Editing a minibinder against a bacterial MIP18 family-like protein

The target was a bacterial MIP18 family-like domain-containing protein, and the sequence used may represent just one domain of it.

Target sequence: MSGIASAMRPLSRDCDAVTVPNGEKVVLSEGDKVRVVQELGGSFTVKTDYGNLMRVDGMDADALGRELPKELADKIARDAERAKGPFSMEYVEEALQEVYDPEIPVSIVELGLVYRVEEVILDDGRRRIEIDMTMTAPGCGMGDVLTGDAKKATEAVPGVDEAEVQLVFSPPWGAHMMSDAVKLELGLL

Starting minibinder, 93 residues: MKVGEATAYDKDGREVFDVDIDREDDGLYTATIYLTDEDGEKDFIGYLEAMTLADLIIFLILKMHYFAKDYPIASLVINAGDYNLTVDLKKYN

Predicted complex (target, then binder):
């Protein structure tokens, strides 16, 4: 008996989801049966009873009968404390460290996907964060999901009014761009 | 076009994951990951893409290390292109 499969369970409410690997936004309905197959980077991967693989945001854990992922709970508490004080670009850098590739269980920072992060103060005094990032493979359907995750994580930082995230493919990504910690884990150092 | 395969095994040598490794018409390498149940039925559970076979294999190893947290896998055997590897996953459980 594999310890792998959780039981199919009905959703306790509607929740948003994204198809894997195509990146299509859908709404799963209360009562739809799903099985959680992986928790990845504060999100859940679920399998529907009609065979589709979906990603569900960790903030919707209650719809799945699951506890809020610890990573997300820690982030929420940290942001609440930071909202009491002045903005720092270090907060943006840390938020990006907590954004994971949809399928590869390594943060986009550790994977070497983030090429530029820049603070821009707009004419009206609002703070925009500009991000250039890449993907490990161009043309993947999950590009909008990944840039959306980076945008959402950055805009959640207290003191950030908006984020602009742009996919760039020059220079092309390569495995040498991964952090030393990841390279060491794989024996590449 | 199929360029190889990989299989993840539990400590008793039973197949847990089956992986098809392909090169697509656009030149990308893909890994399609199936969970194998007790009856041998394959259930699509994951998907990876990379520009090179070497990068795809790196991503597959990373993915399997993460799966080892939730699934009883002990090894990963990869046979694709010139790569013939066995990865010990017990170290990361």
């Amino acid at each position: 008996m594999s310890g792998i499969a959780s039981a199919m369970r009905p959703l306790s409410r509607d929740c948003d989801a994204v198809t894997v690997p195509n990146g299509e936004k859908v709404v799963l309905s209360e009562g739809d049966k799903v099985r959680v197959v992986q928790e990845l980077g504060g999100s859940f991967t679920v399998k529907t009873d009609y065979g589709n693989l979906m990603r569900v945001d960790g903030m919707d854990a209650d719809a799945l009968g699951r506890e809020l992922p610890k990573e997300l709970a820690d982030k929420i508490a940290r942001d609440a404390e930071r909202a009491k004080g002045p903005f720092s670009m270090e907060y943006v850098e840390e938020a990006l460290q907590e954004v994971y590739d949809p399928e590869i269980p390594v943060s986009i920072v550790e994977l070497g996907l983030v090429y530029r992060v820049e603070e821009v103060i707009l004419d009206d005094g609002r703070r925009r964060i500009e991000i250039d990032m890449t993907m490990t493979a161009p043309g993947c359907g999950m590009g909008d999901v990944l840039t959306g995750d980076a945008k959402k994580a950055t805009e959640a930082v207290p003191g950030v009014d908006e984020a602009e995230v742009q996919l760039v493919f020059s220079p092309p990504w390569g495995a040498h761009m991964m952090s030393d910690a990841v390279k060491l884990e794989l024996g590449l150092l | 076009m199929k360029v190889g395969e990989a299989t993840a095994y539990d400590k008793d040598g039973r197949e847990v994951f089956d992986v098809d490794i392909d090169r697509e018409d656009d030149g990308l390498y893909t890994a399609t990951i199936y969970l194998t149940d007790e009856d041998g039925e394959k259930d699509f559970i994951g998907y990876l893409e990379a520009m090179t076979l070497a990068d795809l294999i790196i991503f597959l190893i990373l993915k399997m290390h993460y799966f080892a947290k939730d699934y009883p896998i002990a090894s990963l055997v990869i046979n694709a292109g010139d790569y013939n590897l066995t990865v010990d996953l017990k170290k990361y459980n």

The site combined a largely nonpolar surface (target I104, P105, V106, W173 and L186) with acidic E103 and strands carrying basic R35 and K47. The binder met it mainly through its fourth strand and first helix. On that strand, D43 formed salt bridges with target R35 and K47, while on the helix F59 rested against target I104, T136 and W173. All structures and binding effects here were computed, not measured, and could be mistaken.

The first variant combined L62Y and D70Y in the binder's helix. L62 had rested on target V106 and L186, while D70 had grazed target G3 and I4. The pair probably left the binder holding the target less tightly. The pose changed, with Y62 against target I104, V106 and L186 and Y70 lacking a steady partner. The larger ring at 62 may have forced the shift, though the two edits could not be separated. The starting design was retained.

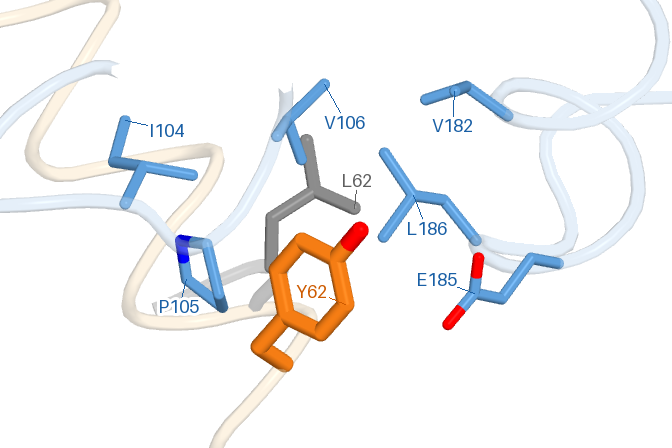
L62Y near target I104, V106 and L186, with the old side chain gray, the new one orange and target residues blue. Dashes in these pictures mark polar contacts in a single prediction; the text counts only contacts that most of the models share.

Next came I58W and I61K, also in the helix. I58 had lightly brushed target A175, M178, L186 and L188, and I61 had leaned on target L186. With these edits, the binder was predicted to bind less tightly, and neither was kept. W58 settled on target M178 and L186, but K61 hardly reached L186. Binder Y47 gained a backbone hydrogen bond to target E103, while binder Y66 lost its hold on target Q38, E39 and L40. Making room for tryptophan may have displaced the helix.

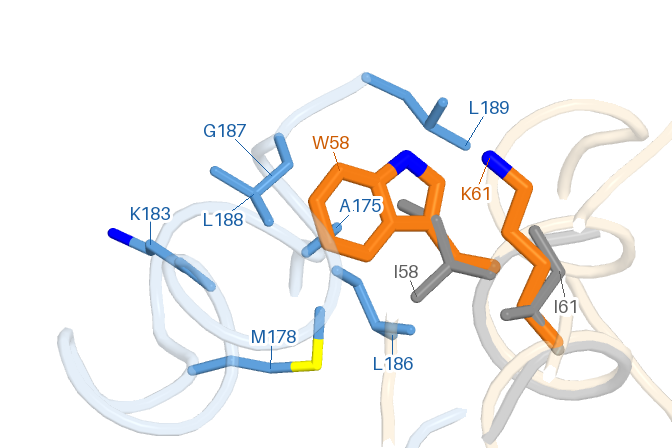
I58W and I61K beside target A175, M178, L186 and L188.

D26N, in a binder loop, was paired with L35E on the third strand. Neither original residue had a steady target contact. My read of the prediction was a gain in affinity. N26 still had no partner, but E35 formed a salt bridge with target R35, and binder D70 settled against target G3. Adding a carboxylate opposite arginine seemed the likeliest explanation, although neither edit was tried alone. Both were carried forward in the best design so far.

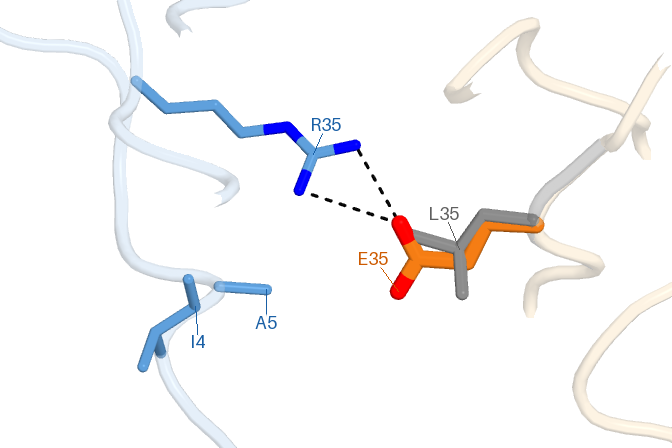
L35E with target I4, A5 and R35.

Y66M and D70N were then made in the helix. Y66 had lain against target Q38, L40 and P105 and hydrogen-bonded to the backbone of E39. D70 had touched target G3 and shared a backbone hydrogen bond with I4. In this binder, the pair reduced predicted binding and was dropped. M66 kept only target L40 and P105, N70 made no lasting contact, and binder K63 lost its hydrogen bond to target Q38. Methionine lacks tyrosine's broad ring and hydroxyl, which plausibly contributed to the loss.

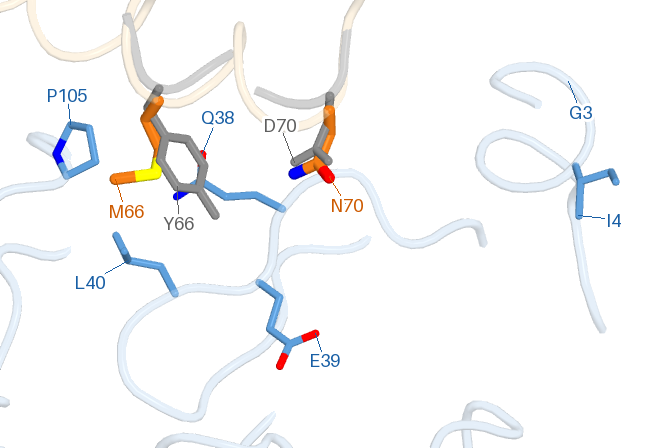
Y66M and D70N with target G3, I4, Q38, E39, L40 and P105.

L62Y was tried alone, replacing a leucine that now sat against target V106, V182 and L186. The edit was predicted to leave the binder holding far less tightly, and it was discarded. Y62 met target P105, V106 and E185, and binder D43 lost its salt bridges to target R35 and K47. A long, rigid side chain with a polar tip seemed to fit this nonpolar patch poorly enough to disturb the binder's strand as well.

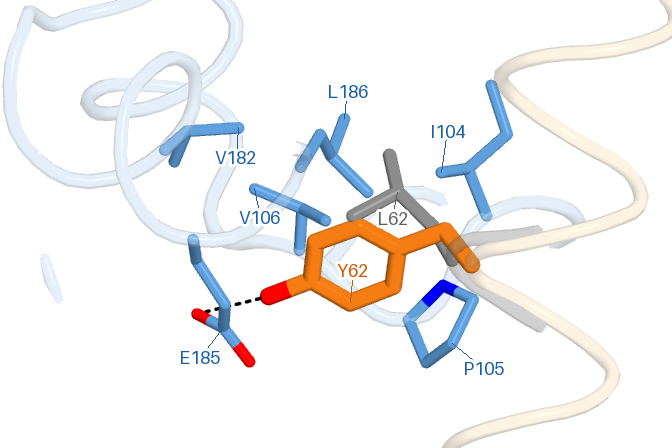
L62Y among target P105, V106, V182, E185 and L186.

L62F put a ring without a hydroxyl in place of the same leucine, which lay on target V106, V182 and L186. With this edit, the modelled binder appeared to bind less tightly, so leucine stayed. F62 kept those partners and added target P105, but binder K63 lost its own contact with P105. The milder loss compared with tyrosine alone suggested that the ring's bulk carried one cost and the hydroxyl another.

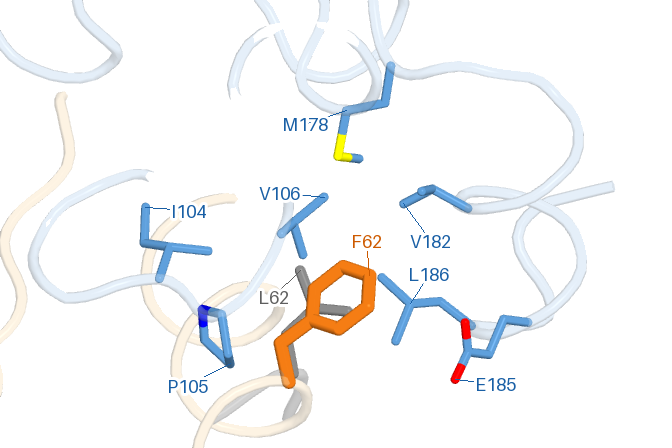
L62F among target P105, V106, V182 and L186.

On the fourth strand, F44Y changed a residue that rested on target L53 and made a backbone hydrogen bond to target K47. I read the computed result as a probable gain in affinity. Y44 made the same contacts, so they did not explain the improvement. A hydroxyl might simply suit a partly exposed position. This variant became the best design so far.

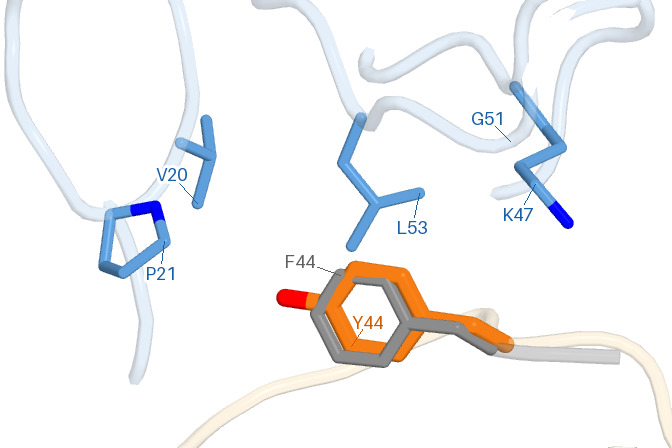
F44Y near target P21, K47, G51 and L53.

A50F on the fourth strand was combined with Y92K in a loop near the binder's end. A50 had only skimmed target A137, as Y92 had target E185. Together the edits sharply reduced predicted binding and were set aside. F50 reached target I104, T136 and W173, while K92 had no steady contact. Binder F59 left target T136 and picked up L111 and M178. Binder M51 and I61 lost target A137 and L186, respectively, though binder Y47 gained a backbone hydrogen bond to target E103. The new ring may have competed for space that F59 already filled.

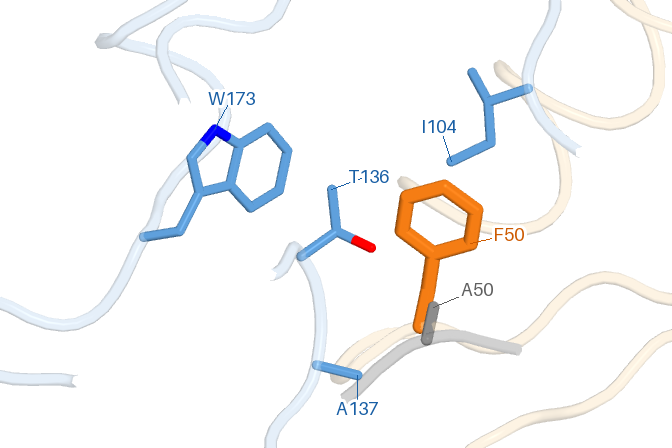
A50F with target I104, T136, A137 and W173.

Another variant joined L48I on the fourth strand with D55V in the helix. L48 had lain against target E103 and I104, and D55 had brushed target W173 and A175. The pair probably left the binder holding much less tightly, and it was not kept. I48 retained only target I104, while V55 rested on W173. Branching closer to the backbone at 48, or removing the charge at 55, could have mattered, but these modest contact changes did not account for so large a loss.

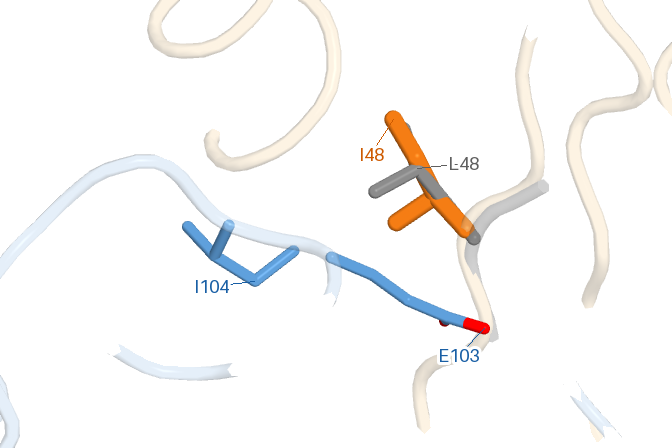
L48I beside target E103 and I104.

L62I exchanged the helix leucine touching target V106, V182 and L186 for its isomer. With this edit, the binder was predicted to bind about as tightly as before. I62 contacted target I104, P105, V106 and L186. Binder Y92 gained a hydrogen bond to the backbone of target E185, while binder I61 came away from target L186. The patch seemed to tolerate another aliphatic shape of the same size. With no clear gain, L62 was retained.

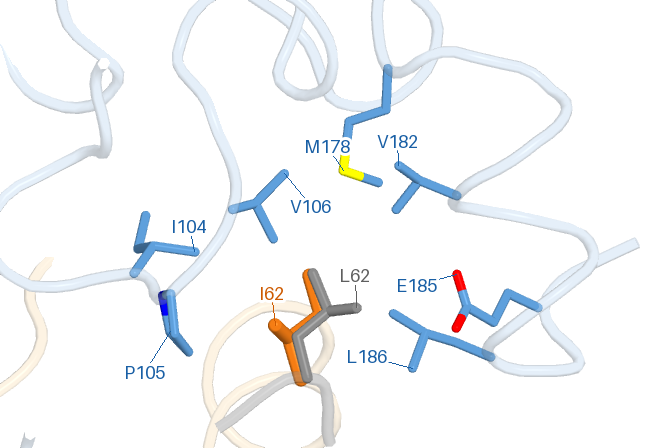
L62I among target I104, P105, V106, V182 and L186.

L48F and L62F replaced two binder leucines, the first lying on target E103 and I104 and the second on target V106, V182 and L186. My read of this prediction was a large loss in affinity. The binder could not be placed reliably on the target, so no new contacts could be assigned. Enlarging both side chains may have kept the strand and helix from seating together. Both leucines stayed.

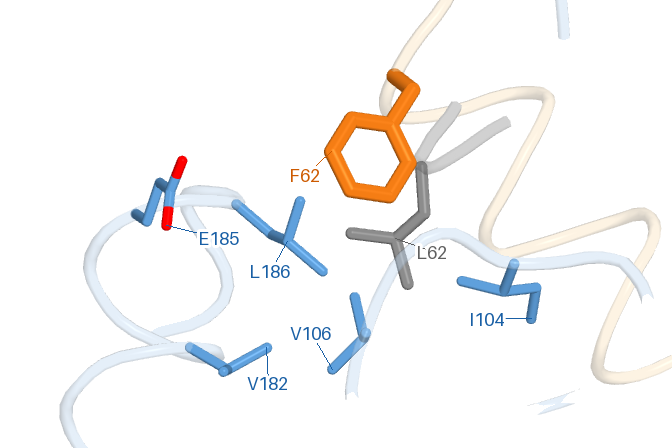
L62F with target I104, V106, V182 and L186.

Y47V on the fourth strand was tried with K63I in the helix. Y47 had rested on target P21, while K63 had touched target P105 and hydrogen-bonded to Q38 and the backbone of E103. In this binder, the pair greatly reduced computed binding and was dropped. The bound arrangement was too uncertain to interpret. Isoleucine cannot supply lysine's side-chain hydrogen bonds, and valine has much less reach than tyrosine, so either edit could have been costly.

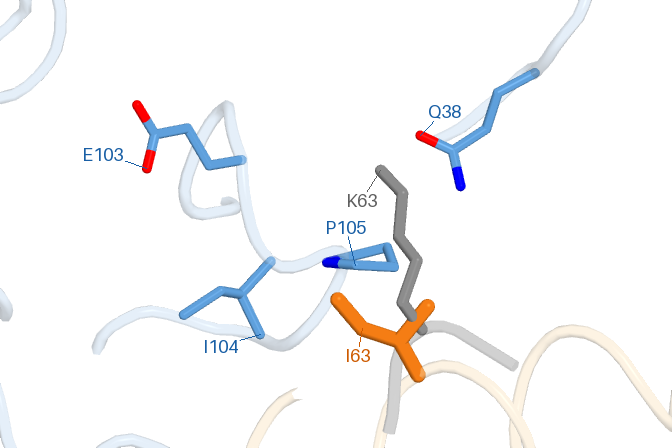
K63I with target Q38, E103, I104 and P105.

A50L was then paired with L62F. Binder A50 had made only glancing contact with target A137, whereas L62 had nestled against target V106, V182 and L186. These edits probably left the binder holding far less tightly, and neither was carried forward. The binder adopted a different pose, with L50 on target E103 and F62 on target V106, E185 and L186. As in the variant containing A50F, extra bulk at 50 may have been hard to accommodate, here on top of an already unfavorable ring at 62.

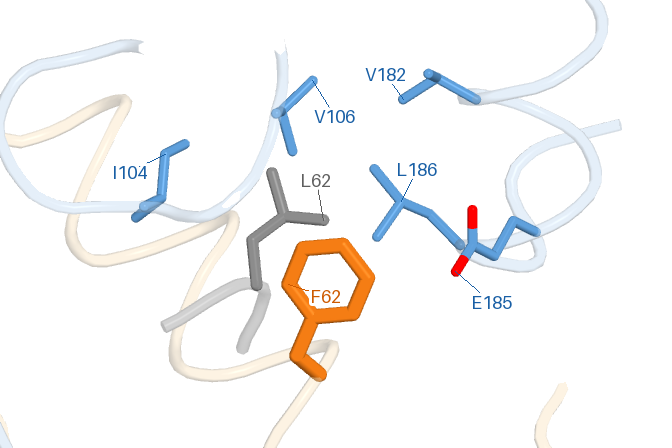
L62F near target V106, V182, E185 and L186.

L48N and I61F came next. On the strand, L48 had contacted target E103 and I104, and on the helix I61 had contacted target L186. I read the modelled outcome as a probable loss in affinity, and the best design so far was unchanged. N48 hydrogen-bonded to the backbone of target E103 but gave up I104, while F61 stayed on L186. Binder Y47 and D70 picked up target E103 and I4, respectively, and binder K63 lost its bond to target Q38. The new polar contact perhaps failed to repay the loss of leucine's nonpolar packing.

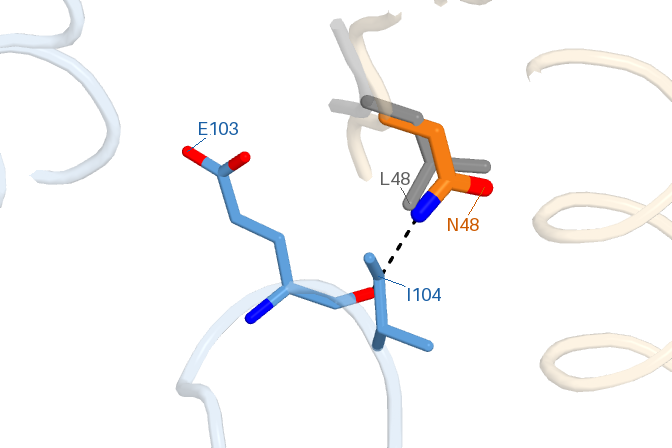
L48N beside target E103 and I104.

D70S changed a helix residue that, in the best design so far, only grazed target M1 and S2. In this binder, the edit boosted predicted binding and was kept. S70 settled against target I4, as did binder Y66, and binder H65 gained both packing and a hydrogen bond with target E185. A small, uncharged side chain may have let the target's N-terminal segment approach more closely. The larger tyrosine and asparagine had found no steady contact here, though each had come with another edit.

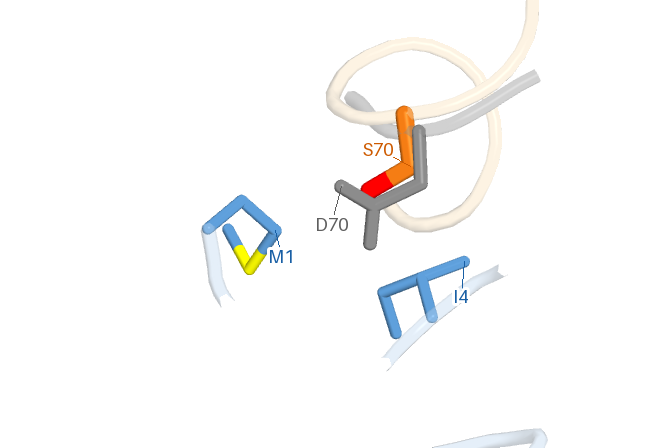
D70S with target M1 and I4.

I61R and H65V were made together in the helix. I61 had leaned on target L186, and H65 had touched and hydrogen-bonded to target E185. With these edits, the modelled binder appeared to bind more tightly, and both were kept. R61 still lay against target L186 and added a hydrogen bond to its backbone, while V65 scarcely reached E185. Binder L62 gained contact with target I104, and binder Y92 with target E185. Arginine may have helped by offering both a nonpolar stem and a hydrogen-bonding tip, a combination of contacts that neither lysine nor phenylalanine had made here. Its share could not be separated from that of H65V.

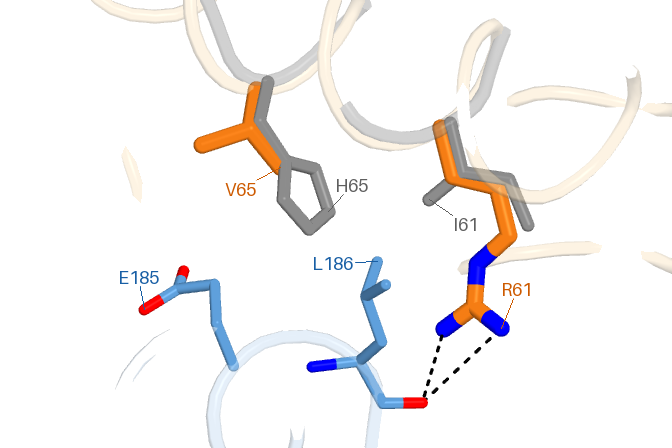
I61R and H65V beside target E185 and L186.

That variant was the best overall, carrying D26N, L35E, F44Y, I61R, H65V and D70S. It was predicted to bind far better than the starting design, and its interface was modelled with confidence.

Final sequence: MKVGEATAYDKDGREVFDVDIDREDNGLYTATIYETDEDGEKDYIGYLEAMTLADLIIFLRLKMVYFAKSYPIASLVINAGDYNLTVDLKKYN

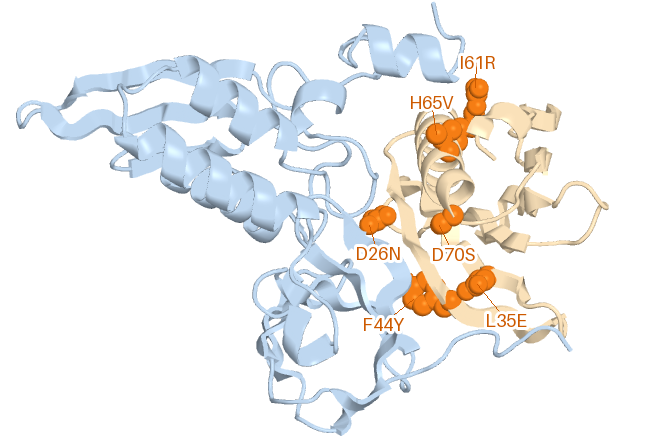
The whole final complex, with the target pale blue, the binder pale orange and side chains that differ from the start as orange spheres.

Taken together, the predictions favored a binder that covered the target's nonpolar surface without crowding it. On the binder, that meant leucine at 48 against target E103 and I104, F59 against target I104, T136 and W173, and leucine or isoleucine at 62 against target V106 and L186. Binder K63 and Y66 combined packing with hydrogen bonds around target Q38, E39 and E103, while Y47 covered target P21. Around this center, the favored design placed acidic residues at 35 and 43 opposite the target's basic strands, tyrosine at 44 on target L53, arginine at 61 by target L186 (together with valine at 65), and a small serine at 70.

The predictions argued most directly against aromatic rings at binder position 62. They also disfavored variants that added bulk at 50 or 58, replaced L48, or removed the hydrogen-bonding side chains at 63 and 66, although those cautions rested on paired edits.